# Shaping a minibinder against the lipoprotein Blc

The binder covers a patch of strands and loops on Blc, an outer membrane lipoprotein from Acetobacteraceae. This surface mixes aromatic and aliphatic side chains with charged and polar ones, and the 63-residue minibinder meets it mostly with one helix. Nothing here is measured: both the structures and the effects of the swaps come from computational prediction.

Target sequence: MKLARRTLLAATPALLAGCTLDTSSYPYKPLQHASVDLGRFMGKWYINGHIPYFAEKNYVGSYAVYTERGDGAIDDQYNAYPKSFDAKLFQFTSIDQVEPGTDNAIWRVTALSGSIGVPYVIMHIEPDYSAFMAGFPNRSLGWIFAREKRMNPAVYQAMLERFYHQGYDARQFRRVAQYPSDIGKPGFETVT

Starting binder: MIRRYEMRDFRVEYDEDDGVLTLTDPEGREYRVRADGGEIESDDEEVRAVVFAVFLVIAAESA

Modelled complex:
Amino acid sequence: MKLARRTLLAATPALLAGCTLDTSSYPYKPLQHASVDLGRFMGKWYINGHIPYFAEKNYVGSYAVYTERGDGAIDDQYNAYPKSFDAKLFQFTSIDQVEPGTDNAIWRVTALSGSIGVPYVIMHIEPDYSAFMAGFPNRSLGWIFAREKRMNPAVYQAMLERFYHQGYDARQFRRVAQYPSDIGKPGFETVT
Amino acid sequence: MIRRYEMRDFRVEYDEDDGVLTLTDPEGREYRVRADGGEIESDDEEVRAVVFAVFLVIAAESA
Repeated sequence: MKLARRTLLAATPALLAGCTLDTSSYPYKPLQHASVDLGRFMGKWYINGHIPYFAEKNYVGSYAVYTERGDGAIDDQYNAYPKSFDAKLFQFTSIDQVEPGTDNAIWRVTALSGSIGVPYVIMHIEPDYSAFMAGFPNRSLGWIFAREKRMNPAVYQAMLERFYHQGYDARQFRRVAQYPSDIGKPGFETVT
Repeated sequence: MIRRYEMRDFRVEYDEDDGVLTLTDPEGREYRVRADGGEIESDDEEVRAVVFAVFLVIAAESA
């Protein structure tokens, strides 16, 4: 019964150019979000775990680089090696707009200079800014980031529990390989 | 059900029943990608980027 999907004809206010994101019409309970100091947040973050999705499947060594722009937006650069650490680096850039009134934690991610933005929620960040977790309001995707290629296992597990308490199926998360020796280990995404 | 997108002058159709994404560039060339983990049939960086972006949008729209 709840099989309704957004159609190409559904131009919601959140998808219109120049509008702030409006999640009040979403069919899901809003995710809790962090309070983010953008200056401290900038720079490189390694992806330590994610819900595998086709676009990121088989990618290894994945990391994001966030840089504040002069216009108040954020340059968001995704980096990953498809299938092998020996592959050519894949890079993908989006421009993210920080949603006002969200403690800098809800961003509208607009890829390839397109007009369609997707909501990105920074759900929790460690007090020392060593790691954070983010997701989509519909709980379809989620990521666990750290400043280092390895993060404290207890912090990683605690972030999985935070996702669970926010309505995610935490069992869908897989570790992302950050070293060649990670490939094939338990809990890591199978790389084929 | 067919979802349609436009990005970087590509027309993009996603057939949810078949799990196939079809991109058509401005010159009318078509590229097909399976959502279940199929390879992108192009080394073109722009095609790869468009596929990445469209699937991100699809994920954010899905329940």

At the outset, the binder's Phe52 sits among target Ala55, Glu56, Tyr78, Phe90 and Phe92. Several binder residues surround target Leu112, and the backbone at the helix's end hydrogen-bonds to target Asn138 and Ser140. Each candidate is made from, and compared with, the best design so far, which I call the template.

## The helix face and target Leu112

One would expect the candidate with R3F, R34D, E39D and V50F to bind more weakly than the template. The shorter Asp39 gives up the binder's salt bridge to target Lys83. Binder Phe50 still meets target Leu112, but the pose shifts, and binder Met7 and Ala49 lose that leucine. Either change could be responsible, while binder positions 3 and 34 make little or no contact.

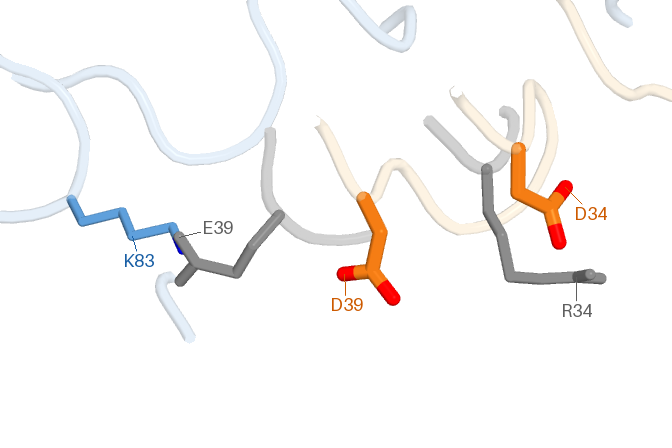
E39D and R34D with target Lys83, showing old side chains in gray, new ones in orange and target residues in blue. Only one of the repeated predictions is pictured each time, with dashes for its possible hydrogen bonds; the text goes by what most predictions agree on, which may be fewer bonds.

M7I alone is predicted to be affinity-neutral. Isoleucine on the binder's first strand rests against target Leu112 as methionine does, and binder Val51 picks up target Phe54. It looks like an even trade of hydrophobic side chains, and the template stays.

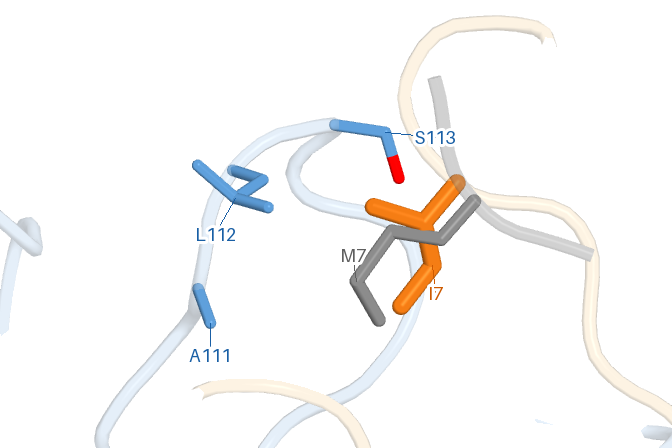
M7I beside target Ala111, Leu112 and Ser113.

For the candidate with D36M, E45Q, A49E and F52I, predicted binding strength shrinks. Binder Ile52 loses target Glu56 and Tyr78, and the pose moves. Gln45 trades a salt bridge with target Lys88 for contact with target Phe90 and a hydrogen bond to the Gln91 backbone. Binder Glu49 puts a charge against target Phe92 and Leu112, while Met36 makes no lasting contact. Poorer filling and an awkwardly placed charge are both plausible costs.

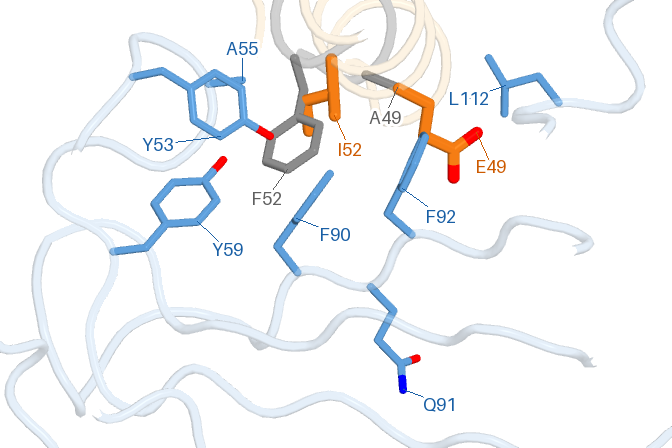
F52I and A49E with target Ala55, Phe90, Phe92 and Leu112.

After R48K, F52S and I58V, the computed affinity is far lower. The binder can no longer be placed reliably, so there are no new contacts to read. In the template, Arg48 only grazes the target and Ile58 has no steady partner, which makes the loss of the Phe52 ring my main suspect.

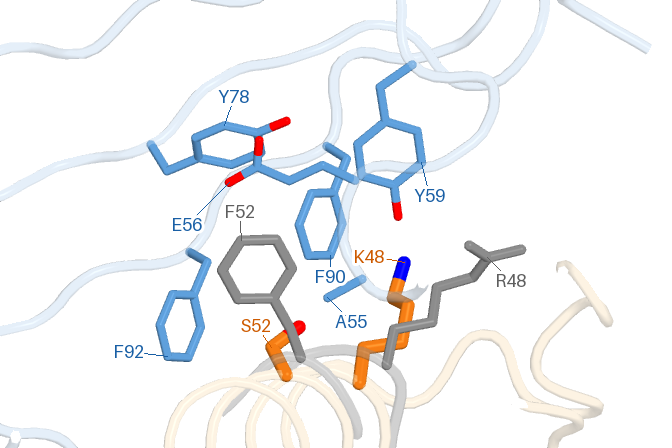
F52S and R48K with target Ala55, Glu56, Tyr59, Tyr78, Phe90 and Phe92.

Combining R3F, E16W and A60W weakens the modelled affinity. Binder Phe3 reaches target Leu112, Ser115 and Ile116, and Trp16 brushes the target's N-terminal stretch. Trp60 adds target Tyr26, Tyr28, Pro119 and Pro137. However, the pose shifts: binder Arg8 and Ala49 stop packing against target Leu112, and binder Leu56 leaves target Phe136. The added bulk may buy its contacts at the expense of the existing fit.

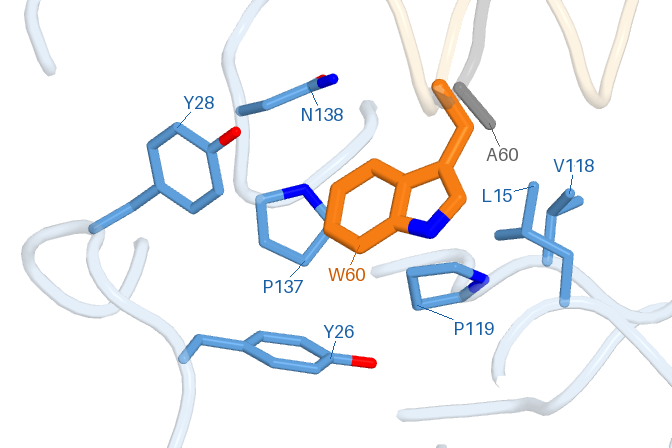
A60W among target Tyr26, Tyr28, Val118, Pro119, Pro137 and Asn138.

With A49N, F55W and A63N, one would expect tighter binding than the template's. Binder Asn49 touches target Phe92 as well as Leu112. Trp55 lies against target Phe54 and Ala55, where the binder's phenylalanine meets target Tyr53 and Phe54. The binder's terminal residue stays marginal, and its Leu56 loses packing with target Phe136 and Trp143. A broader ring and a longer side chain may cover this aromatic surface better, though no swap is isolated. All three enter the template.

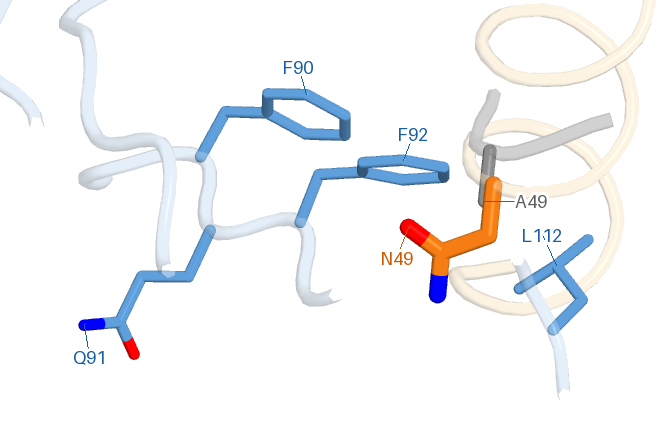
A49N beside target Phe90, Gln91, Phe92 and Leu112.

## Around target Ile116 and the binder's loops

On this template, M7I comes out as affinity-enhancing in the prediction. Binder residue 7 moves from target Leu112 to Ile116, which binder Ala53 now also touches. This small hydrophobic cluster apparently outweighs the loss of binder Glu39's salt bridge to target Lys83 and of Asn49's contact with target Leu112. The swap is kept, and its earlier neutral result shows how much the surrounding sequence matters.

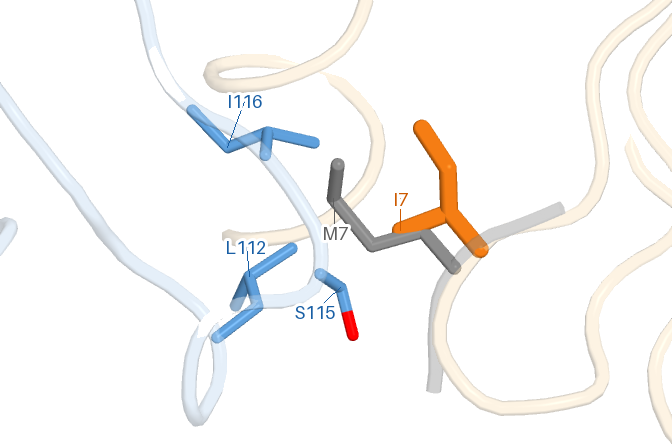
M7I with target Leu112, Ser115 and Ile116.

For the A35D, D36L and A53S candidate, computed binding strength shrinks sharply. Binder Asp35 loses alanine's contact with target Phe54, although neighboring Leu36 takes it up. On the helix, Ser53 keeps target Leu112 but loses Phe92 and Ile116. Polar groups are costly to strip of water, so placing them at these hydrophobic spots is a likely explanation.

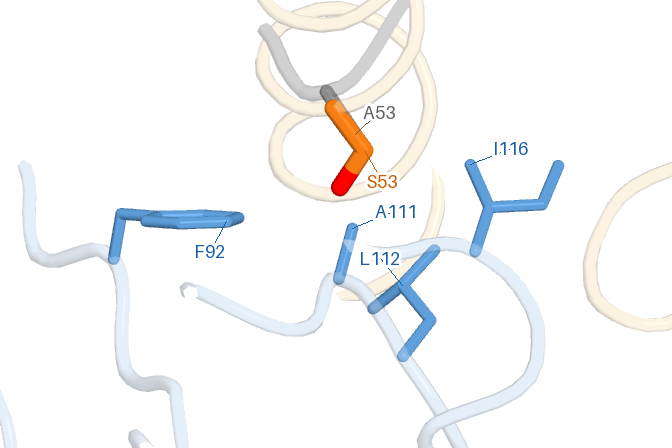
A53S with target Phe92, Ala111, Leu112 and Ile116.

After V57Q, the predicted affinity is about the same. Glutamine keeps the helix in contact with target Ile116 and adds a hydrogen bond to the backbone of target Gly117. Binder Ile7 gains target Leu112 and Ser115, and the salt bridge to target Lys83 returns. The extra contacts bring no clear benefit, perhaps partly because the amide bonds equally well to water, so the template is unchanged.

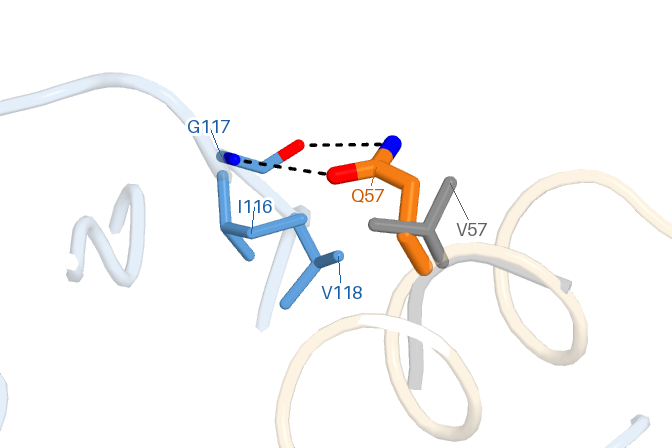
V57Q beside target Ile116, Gly117 and Val118.

D36E leaves the modelled affinity essentially as is. The longer side chain lets this binder loop form a salt bridge with target Lys57, which aspartate hardly reaches. Salt bridges near solvent often contribute little, which may be the case here. The template keeps Asp36.

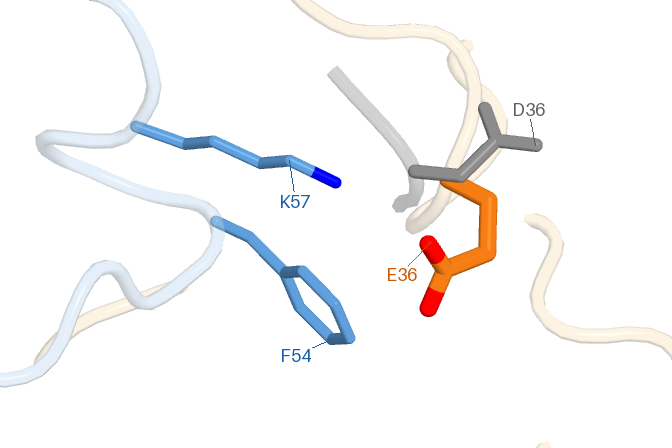
D36E with target Phe54 and Lys57.

The candidate with R8A, I40P, V57Q and E61D would be expected to bind more tightly than the template. In a shifted pose, binder residue 8 trades packing against target Leu112 for a backbone hydrogen bond to Ser115, which binder Ile7 now touches too. Gln57 again bonds to target Gly117, Pro40 has no steady contact, and Asp61 only skims target Asn138. Binder Ala53 loses target Leu112, and binder Ala59 loses target Phe136. Since V57Q alone is neutral, the gain seems to need at least one companion swap, possibly the smaller Ala8 letting its loop settle closer. All four are carried forward.

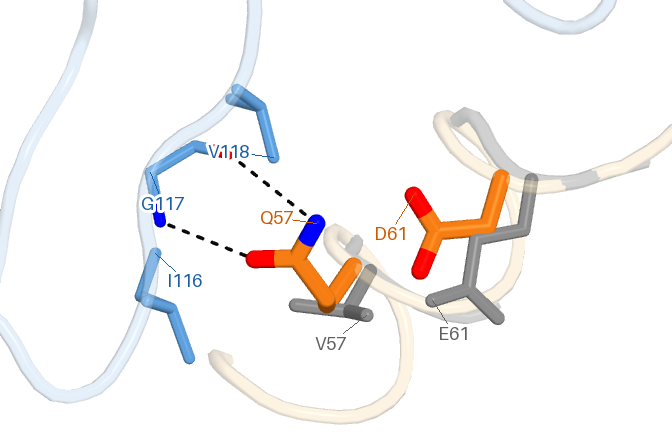
V57Q and E61D with target Ile116, Gly117 and Val118.

D9S reads as affinity-neutral in the model. Neither side chain holds a target contact from this binder loop. A backbone hydrogen bond appears between binder Ser62 and target Tyr28 without evident benefit, and the swap is not kept.

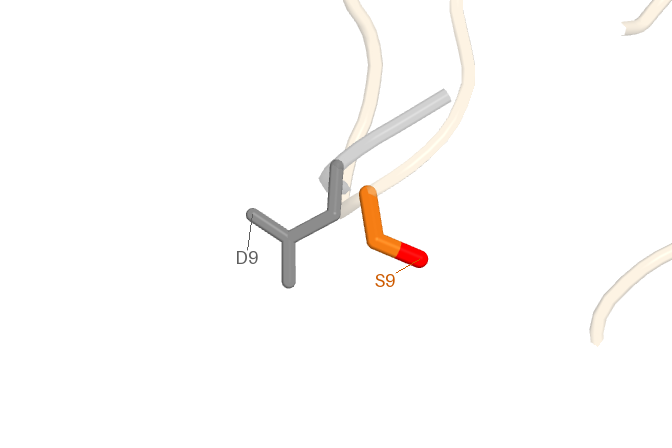
D9S, with no target residue near enough to draw.

## The aromatic patch around target Phe54 and Phe92

With A35Y, F52W, L56V and D61L, the predicted strength of binding falls steeply. Binder Trp52 retains phenylalanine's partners, adds target Tyr59 and hydrogen-bonds to the backbone of target Ala55. Tyr35 stays on target Phe54, Val56 meets target Phe136, and binder Leu61 remains peripheral. These contacts do not explain the drop. Crowding or strain is possible, but cannot be assigned to one swap.

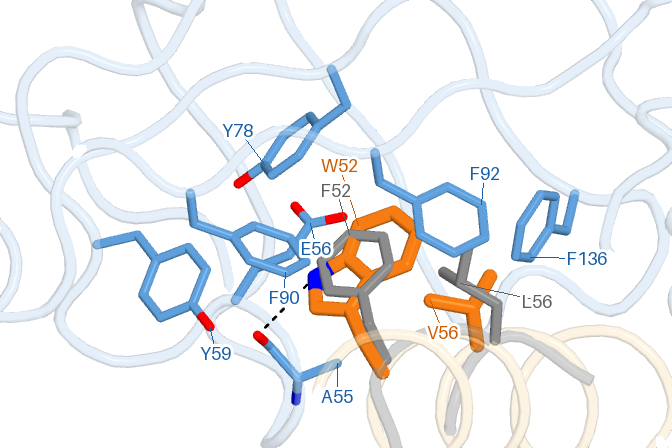
F52W and L56V with target Ala55, Tyr59, Tyr78, Phe90, Phe92 and Phe136.

After V50L, A53E, W55Y and L56Y, the expected affinity is far lower. No trustworthy binding pose emerges. In the template, Ala53 sits against target Phe92 and Ile116, an unpromising place for a larger, charged residue. Replacing Trp55, which lies on target Phe54 and Ala55, or enlarging binder residues 50 and 56 could also contribute.

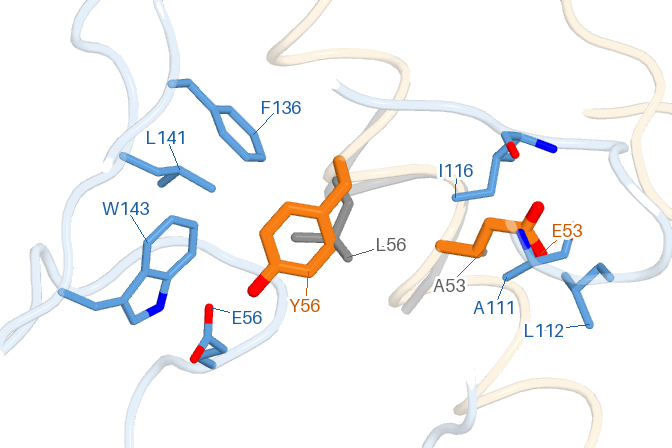
A53E and L56Y laid onto the template's pose, with target Glu56, Leu112, Ile116, Phe136, Leu141 and Trp143.

Together, Y14W, G19M and D36E leave the computed affinity about where it is. Trp14 and Met19, on the binder's strands, both settle against target Phe54, which the old residues graze at most. This time Glu36 scarcely reaches target Lys57. More hydrophobic cover for that phenylalanine seems to add little, and the template stays.

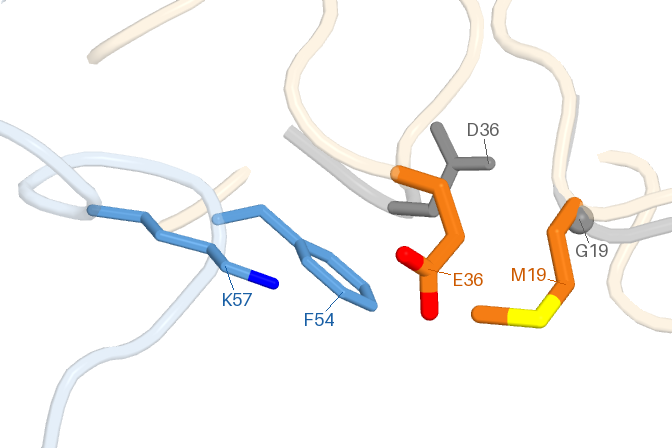
D36E and G19M with target Phe54 and Lys57.

One would expect F52V to bind more weakly than the template. Valine keeps target Ala55, Phe90 and Phe92 but loses Glu56 and Tyr78, just as isoleucine does. New contacts from binder Ala53 to target Leu112 and from binder Leu56 to target Tyr53 do not compensate. This swap isolates position 52, and suggests that a short, branched side chain lacks the reach of the ring.

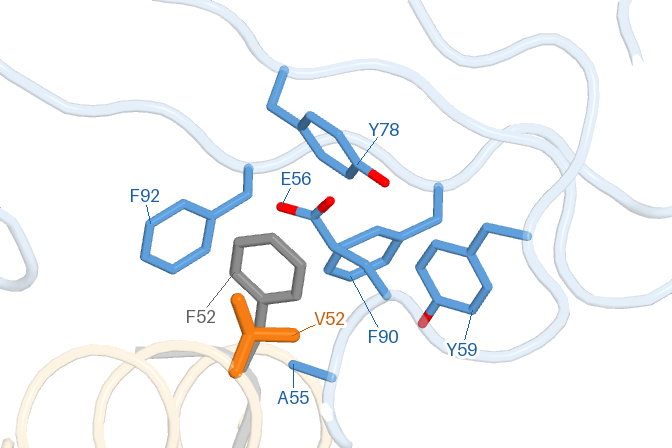
F52V among target Ala55, Glu56, Tyr59, Tyr78, Phe90 and Phe92.

## The interface as a whole

The best design carries M7I, R8A, I40P, A49N, F55W, V57Q, E61D and A63N. It is predicted to bind far better than the start, with a confidently modelled interface.

Final binder: MIRRYEIADFRVEYDEDDGVLTLTDPEGREYRVRADGGEPESDDEEVRNVVFAVWLQIAADSN

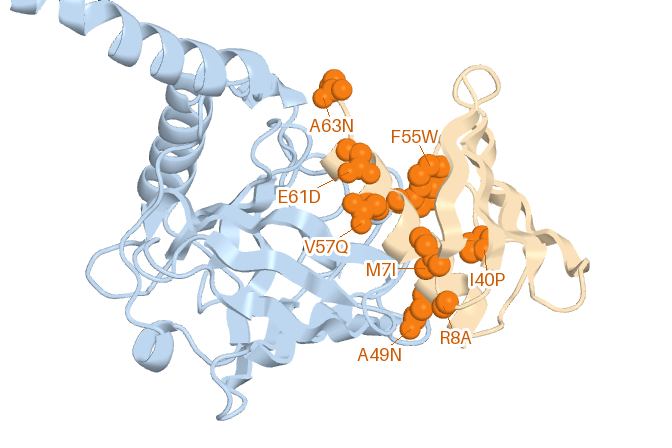
The final complex, with the target in pale blue, the binder in pale orange and side chains that differ from the start as orange spheres.

The predictions favor phenylalanine at binder position 52, reaching target Tyr78 alongside Phe90 and Phe92. Every candidate replacing it fares worse, though only valine is tested alone. They also favor alanine at 53, against target Phe92 and Ile116, and at 60, against target Val118 and Phe136, although that evidence comes from combined swaps. Binder Ala59, Ala60 and Ser62 supply backbone hydrogen bonds to the target's Asn138 loop.

Around this core, the favored binder has Trp55 on target Phe54 and Ala55, and Asn49 on target Phe92. In that background, isoleucine at 7 is preferred to methionine and meets target Ile116. A small Ala8 and a polar Gln57 bond to target Ser115 and Gly117, respectively, and are supported only as part of a group.

The predictions argue against shrinking residue 52 and, more tentatively, against polar or charged residues at 53 and heavy bulk at 50 or 60. Extra contacts at the rim, such as a salt bridge to target Lys57, do not by themselves raise the predicted affinity.